Engineer: The target is a peptidylprolyl isomerase from a Pseudobdellovibrionaceae bacterium, and the design is a 70-residue minibinder.

Target sequence: MNQPFKVFHILVKHEYEAQDVIKKIHEGMSFTQAAIKFSTCSSARDGGALGSYKPGRFVETFDEAVTVMPMDTISPPIRTQFGFHIILKK

Starting binder: MSEEEILDRLMSHFPGYKRENFKRFLKEKGLLKKMKSMLEKIESGNYDEMQRIKKEFEKWLDEKEKEKSQ

A model of the two together, with the target as the first chain:
């Protein structure tokens, strides 16, 4: 049985910014606070919430990341036409 | 702005979702003519409008997934 989960993200313009954010989260900043502080997407106001995961909803690069990630973990920087994302599976 | 440019800009508020699904959602709901107004409300900080669109899109996605599983 697939465990349902939701997808959250932080969007920044440059990869080095994404690496800095990942570092701050590893150092103890919550994902929600990092999203509010650094994300350029309007979802930042909602802690980076994108919605429930289901196959086929998201672009391939998101899908590949979230299907292999453990729950409650963050991805490395994921590039899209909008910049670089840090994805949280929760 | 052209229709496609407006759609691209709308997608920046729903990043990670497939563009073709969002466009089909708008078309089936009769919202293609309203894309500019939707974008203006979202970019003016209308959080309730953004959340409403997101919930409607997720509901539409749920419906399409059920149709595939007939």
């Amino acid at each position: 049985m697939n465990q349902p989960f939701k997808v959250f993200h932080i969007l920044v313009k440059h990869e080095y910014e994404a690496q800095d954010v990942i570092k701050k989260i590893h150092e103890g900043m919550s994902f929600t606070q990092a999203a509010i502080k650094f994300s350029t997407c309007s979802s930042a106001r909602d802690g980076g919430a994108l919605g429930s995961y289901k196959p086929g909803r998201f672009v391939e690069t998101f899908d590949e990341a979230v299907t292999v990630m453990p729950m409650d973990t963050i991805s490395p920087p994921i590039r899209t036409q909008f910049g670089f994302h840090i994805i949280l599976k929760k | 702005m052209s229709e496609e440019e407006i759609l691209d800009r709308l997608m920046s508020h729903f990043p990670g979702y497939k563009r073709e699904n969002f466009k089909r959602f708008l078309k089936e709901k009769g919202l293609l003519k309203k894309m500019k107004s939707m974008l203006e409300k979202i970019e003016s900080g209308n959080y309730d409008e953004m959340q409403r669109i997101k919930k409607e899109f997720e509901k539409w996605l749920d419906e399409k997934e059920k149709e595939k599983s007939q």

Where do they meet?

Analyst: The target offers a patch around His9, Cys41, Phe82 and His85, a helical stretch from Ser42 to Asp46, and a mostly loop segment from Ala49 to Val59. All structures and binding effects here are computed estimates, untested by experiment.

Engineer: True or false: with K54M, the binder no longer binds as well as its parent, the best design so far.

Analyst: True, it is predicted to bind less well. In helix 4, binder Lys54 hydrogen-bonds to the backbone of target Ala49 and rests against Leu50. Methionine cannot donate that bond and finds no lasting contact. Binder Tyr47 also loses its hydrogen bond to target Asp46.

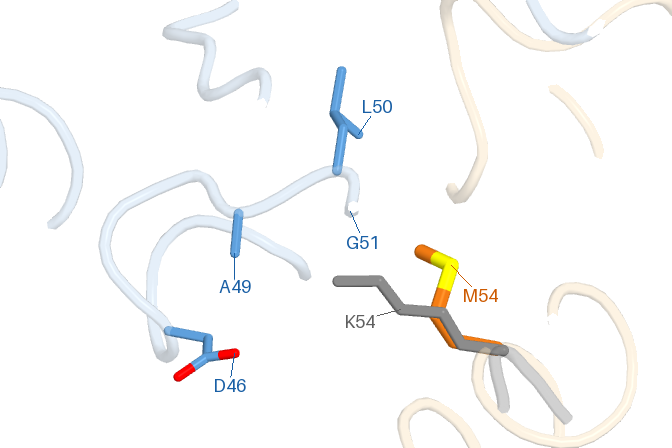
K54M near target Asp46, Ala49 and Leu50, with the old side chain gray, the new one orange and target residues blue. The close-ups each come from a single predicted structure, whose polar contacts are dashed; the text counts only contacts that most of the models share.

Engineer: Is binding diminished in the P15D, K18E, Y47E mutant?

Analyst: Yes, predicted binding falls sharply. In the parent's loop, Pro15 nestles against target His9, Cys41, Phe82 and His85, and Lys18 lies along target Gly56, Phe58 and Val59. Binder Tyr47 meets target Arg45 and Asp46. The mutant has no reliable placement. Three new carboxylates may suit these surfaces poorly, but their effects cannot be separated.

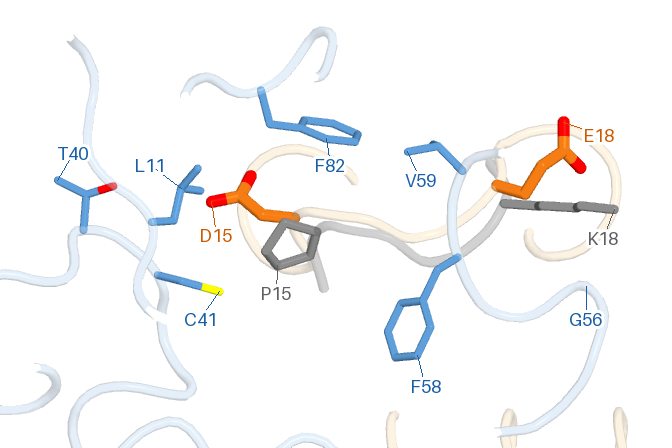
P15D and K18E near target Cys41, Phe58, Val59 and Phe82.

Engineer: What is the net effect of Y17L?

Analyst: A large net loss in modelled binding. The binder's loop residue Tyr17 contacts target Leu50, Arg57 and Phe58 and hydrogen-bonds to the Leu50 backbone. With leucine the docking becomes uncertain, suggesting that hydrophobicity alone is insufficient here.

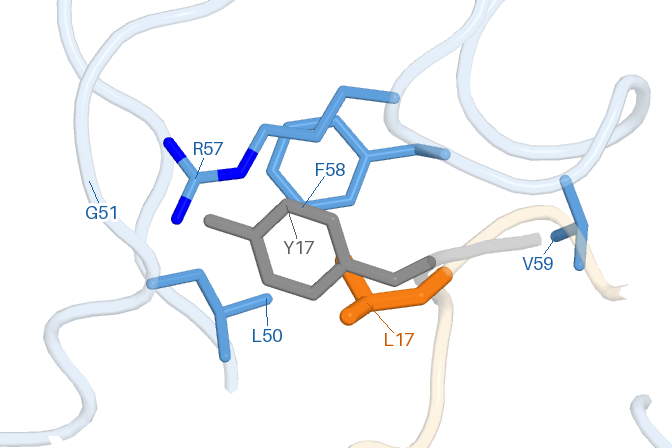
Y17L beside target Leu50, Arg57 and Phe58.

Engineer: Tag Y17F as better, worse or a tie.

Analyst: A predicted tie, so the parent stays. Phenylalanine keeps the contacts with target Leu50 and Phe58, though the hydrogen bond and Arg57 contact go, and binder Lys18 leaves target Val59. The aromatic ring apparently matters more than the hydroxyl.

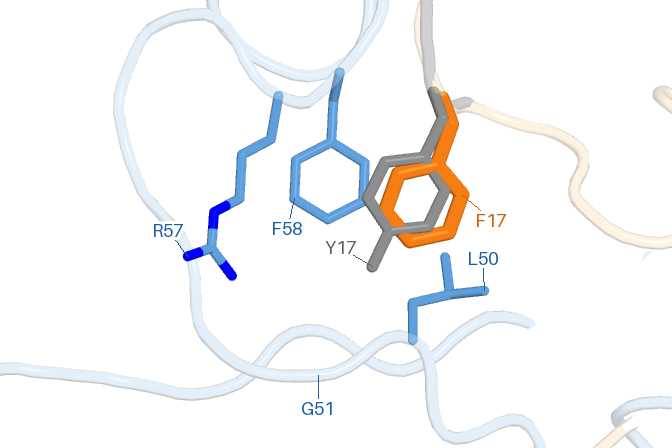
Y17F beside target Leu50, Arg57 and Phe58.

Engineer: Is Y47K a gain-of-affinity mutation?

Analyst: No, it reduces predicted affinity. Tyr47, in binder helix 4, lies against target Arg45 and Asp46 and hydrogen-bonds to the latter. Lysine only grazes Arg45, perhaps because it replaces a broad ring with a flexible chain of the same charge as arginine.

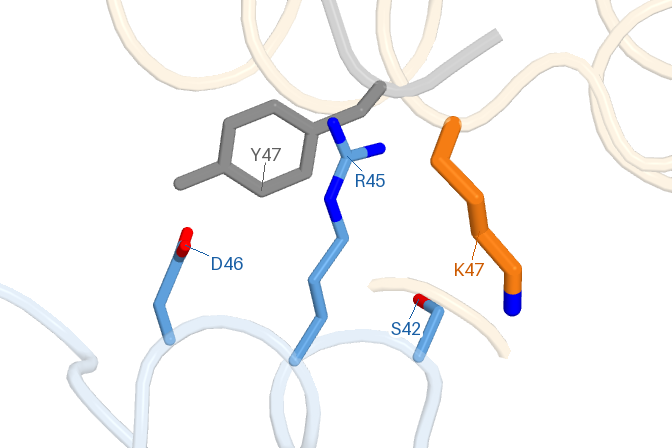
Y47K near target Ser42, Arg45 and Asp46.

Engineer: Suppose I introduce H13L, K18E and I42V. What happens to binding?

Analyst: It is expected to decrease steeply, and no dependable complex emerges. Leucine cannot reproduce the hydrogen bond from His13, in binder helix 1, to target Ser42. Binder Ile42, in helix 3, has no stable target contact to lose. K18E again accompanies a large loss, but never appears alone.

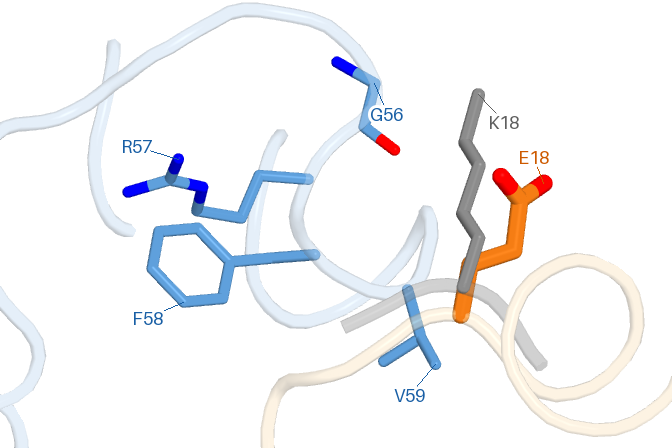
K18E beside target Gly56, Arg57, Phe58 and Val59.

Engineer: True or false: Y17R binds less well than the parent.

Analyst: True, far less well in the prediction, with no trustworthy binding position. Arginine removes the ring that meets target Leu50 and Phe58 and may bring unfavorable positive charge near target Arg57.

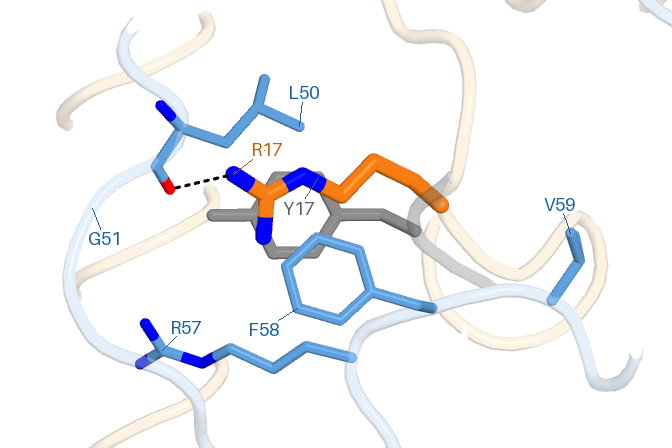
Y17R beside target Leu50, Arg57 and Phe58.

Engineer: Is binding diminished with S12A, K18S and D62E?

Analyst: No, predicted binding is greatly enhanced, and this mutant becomes the parent. Ala12, in helix 1, touches target Phe82 as serine does. Ser18 trades lysine's packing for a backbone-to-backbone hydrogen bond with target Arg57. In helix 4, the longer Glu62 forms a salt bridge with target Lys54, whereas Asp62 pairs with target Arg57.

Elsewhere, binder Pro15 reaches target Leu11, and binder Tyr17 and Lys54 gain hydrogen bonds to target Arg57. Binder Lys54 loses its packing on target Leu50, and binder Glu65 gives up target Lys54 and Arg57. A smaller residue 18 may let the backbones approach, but no single mutation can be credited.

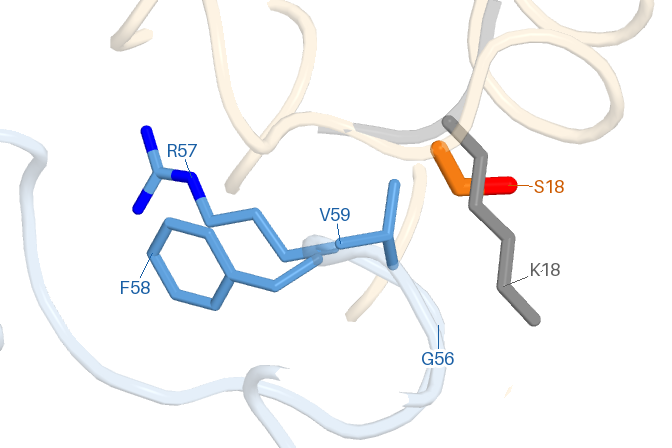
K18S beside target Gly56, Arg57, Phe58 and Val59.

Engineer: What is the net effect of M11V on this new parent?

Analyst: A large computed loss of binding. Methionine and valine at this helix 1 position both just brush target Phe82, so the contacts do not explain it. Valine's weaker preference for helices might contribute.

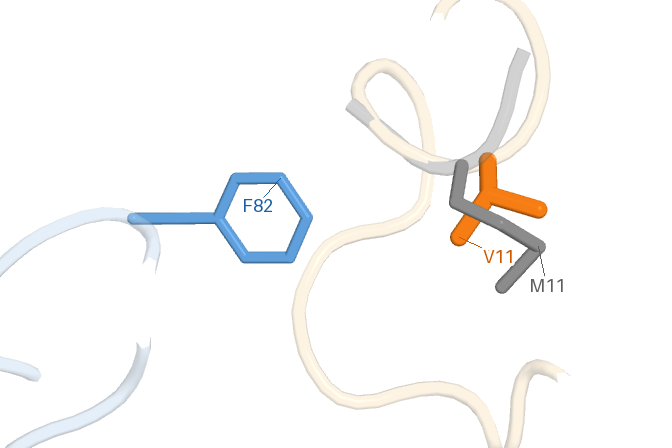
M11V near target Phe82.

Engineer: Better, worse or a tie for E58R?

Analyst: Much worse, by prediction. Glu58, in binder helix 4, leans on target Lys54 and forms a salt bridge with Arg57. The mutant cannot be placed with confidence, plausibly because arginine faces two positive charges.

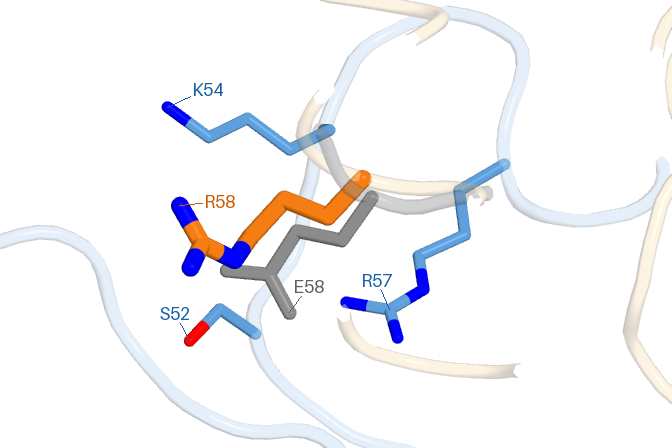
E58R near target Ser52, Lys54 and Arg57.

Engineer: Does K55D gain affinity?

Analyst: Yes, predicted affinity improves, and the mutation is carried forward. Neither residue at this helix 4 position makes a persistent target contact, so direct contacts offer no explanation. Longer-range attraction to the target's Lys54 and Arg57 is one possibility.

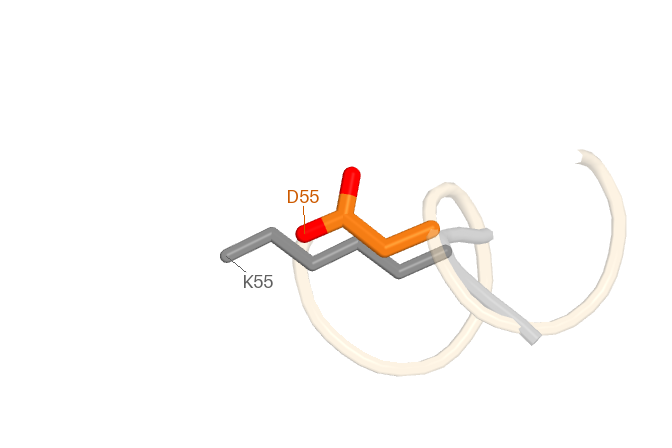
K55D, with no target residue close enough to be drawn.

Engineer: What happens if I add E58L, E62S and E65D?

Analyst: Modelled binding decreases greatly. Helix 4 loses its salt bridges from Glu58 to target Arg57 and from Glu62 to target Lys54. Leu58 merely skims target Leu50, and Ser62 skims Arg57. Position 65 swaps a faint contact with target Pro55 for faint ones with Lys54 and Arg57. Binder Tyr17 also loses target Arg57, and Pro15 loses target His85, although Met11 settles against target Phe82. Lost charge pairing is a likely cause.

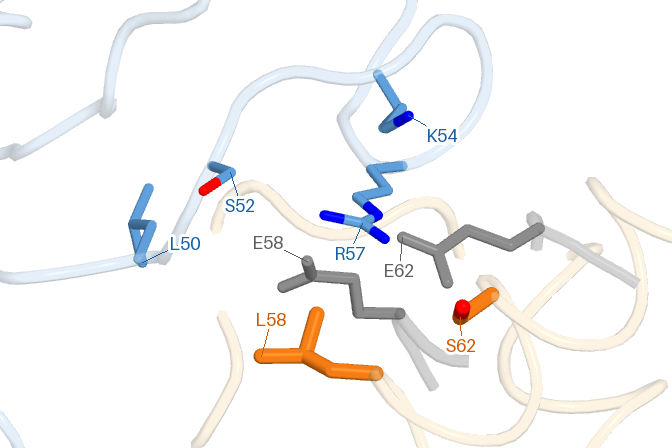
E58L and E62S near target Leu50, Lys54 and Arg57.

Engineer: True or false: A12L, H13Y and N21S together weaken binding.

Analyst: True, the predicted loss is large, and the docking is unreliable. In the parent, Ala12 meets target Phe82, His13 hydrogen-bonds to target Ser42, and Asn21 in helix 2 bonds to the backbone of target Gly56. Larger residues at 12 and 13 could crowd the interface, while serine may fall short of Gly56.

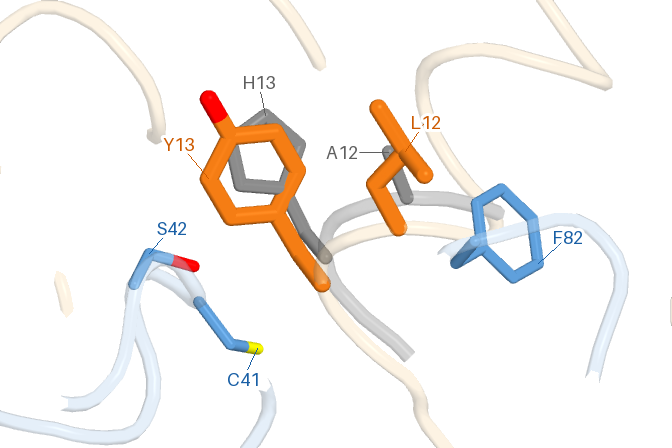
A12L and H13Y laid onto the parent's pose, near target Cys41, Ser42 and Phe82.

Engineer: Is binding diminished in the Y17M, S18D, F57W mutant?

Analyst: Yes, severely in the model, which finds no convincing arrangement. Binder Tyr17, Ser18 and helix 4's Phe57 all contact target Arg57 in the parent. Losing the ring at 17 fits the earlier losses there, though the charge at 18 or bulk at 57 could also hurt.

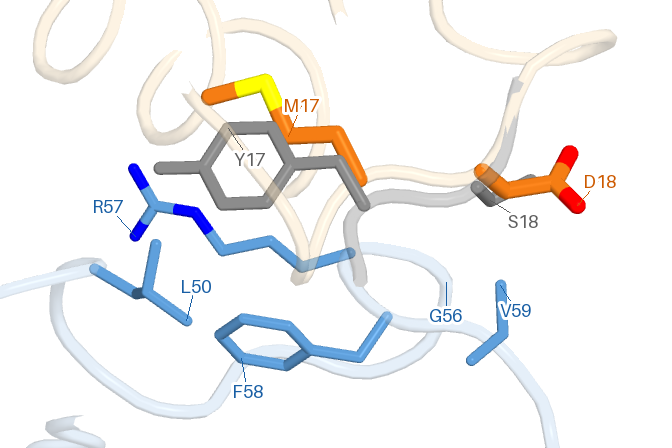
Y17M and S18D laid onto the parent's pose, near target Leu50, Arg57 and Phe58.

Engineer: What is the net effect of A12S?

Analyst: Essentially none on predicted binding, so Ala12 stays. Both small residues sit against target Phe82. This reversal suggests that the earlier triple mutant's gain comes mainly from K18S, D62E or both.

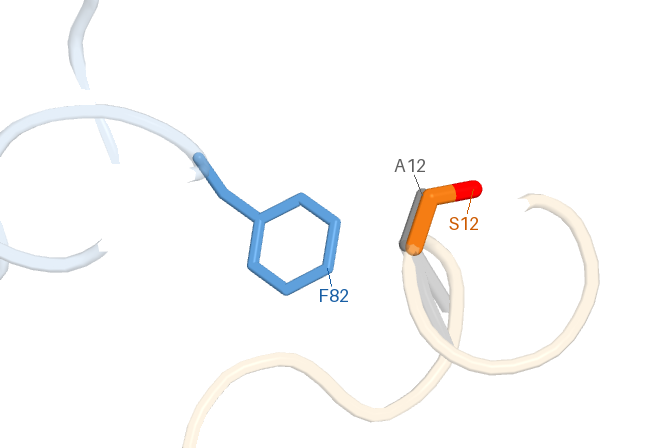
A12S beside target Phe82.

Engineer: How would you tag M11G, K54E and E62M: better, worse or a tie?

Analyst: Far worse in predicted binding, with no well-defined complex. Binder Met11 only grazes target Phe82, but glycine may loosen helix 1. Glutamate at 54 cannot donate lysine's hydrogen bond to target Ala49, and Met62 cannot form the salt bridge with target Lys54. Any of these could contribute.

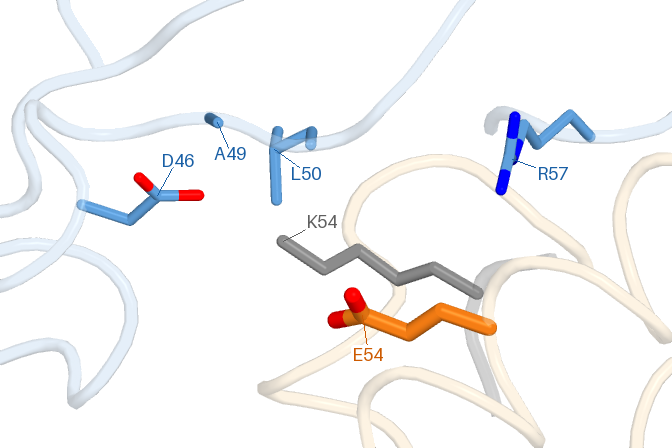
K54E laid onto the parent's pose, near target Ala49, Leu50 and Arg57.

Engineer: Which design comes out best overall?

Analyst: The one carrying S12A, K18S, K55D and D62E. It has a confidently modelled interface and is predicted to bind far better than the start.

Final binder: MSEEEILDRLMAHFPGYSRENFKRFLKEKGLLKKMKSMLEKIESGNYDEMQRIKDEFEKWLEEKEKEKSQ

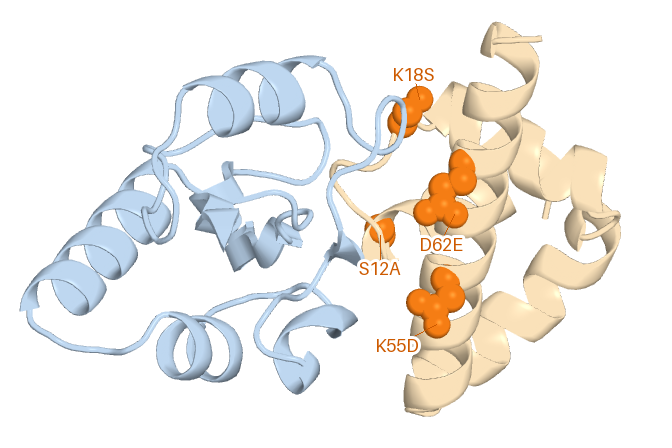
The whole final complex, with the target pale blue, the binder pale orange and side chains that differ from the start as orange spheres.

Engineer: What does this target want from a binder?

Analyst: The predictions favor a closely fitting loop. Binder Pro15 sits in the patch around target Phe82, Gly16 and Ser18 pair with the backbones of target Val59 and Arg57, respectively, and an aromatic ring at 17 covers target Leu50 and Phe58. On helix 4, they favor Tyr47 against target Arg45, Lys54 donating a hydrogen bond to target Ala49, and glutamates at 58 and 62 facing target Arg57 and Lys54, with aspartate at 55 outside the contact surface.

The best design also keeps Met11, a small residue at 12, and hydrogen-bonding His13 and Asn21. The predictions disfavor valine at 11, nonaromatic residues at 17, lysine at 47, methionine at 54 and positive charge at 58. On the weaker evidence of combined mutations, they also disfavor acidic residues at 15 or 18, added bulk at 12 and 13, and removal of helix 4's salt bridges.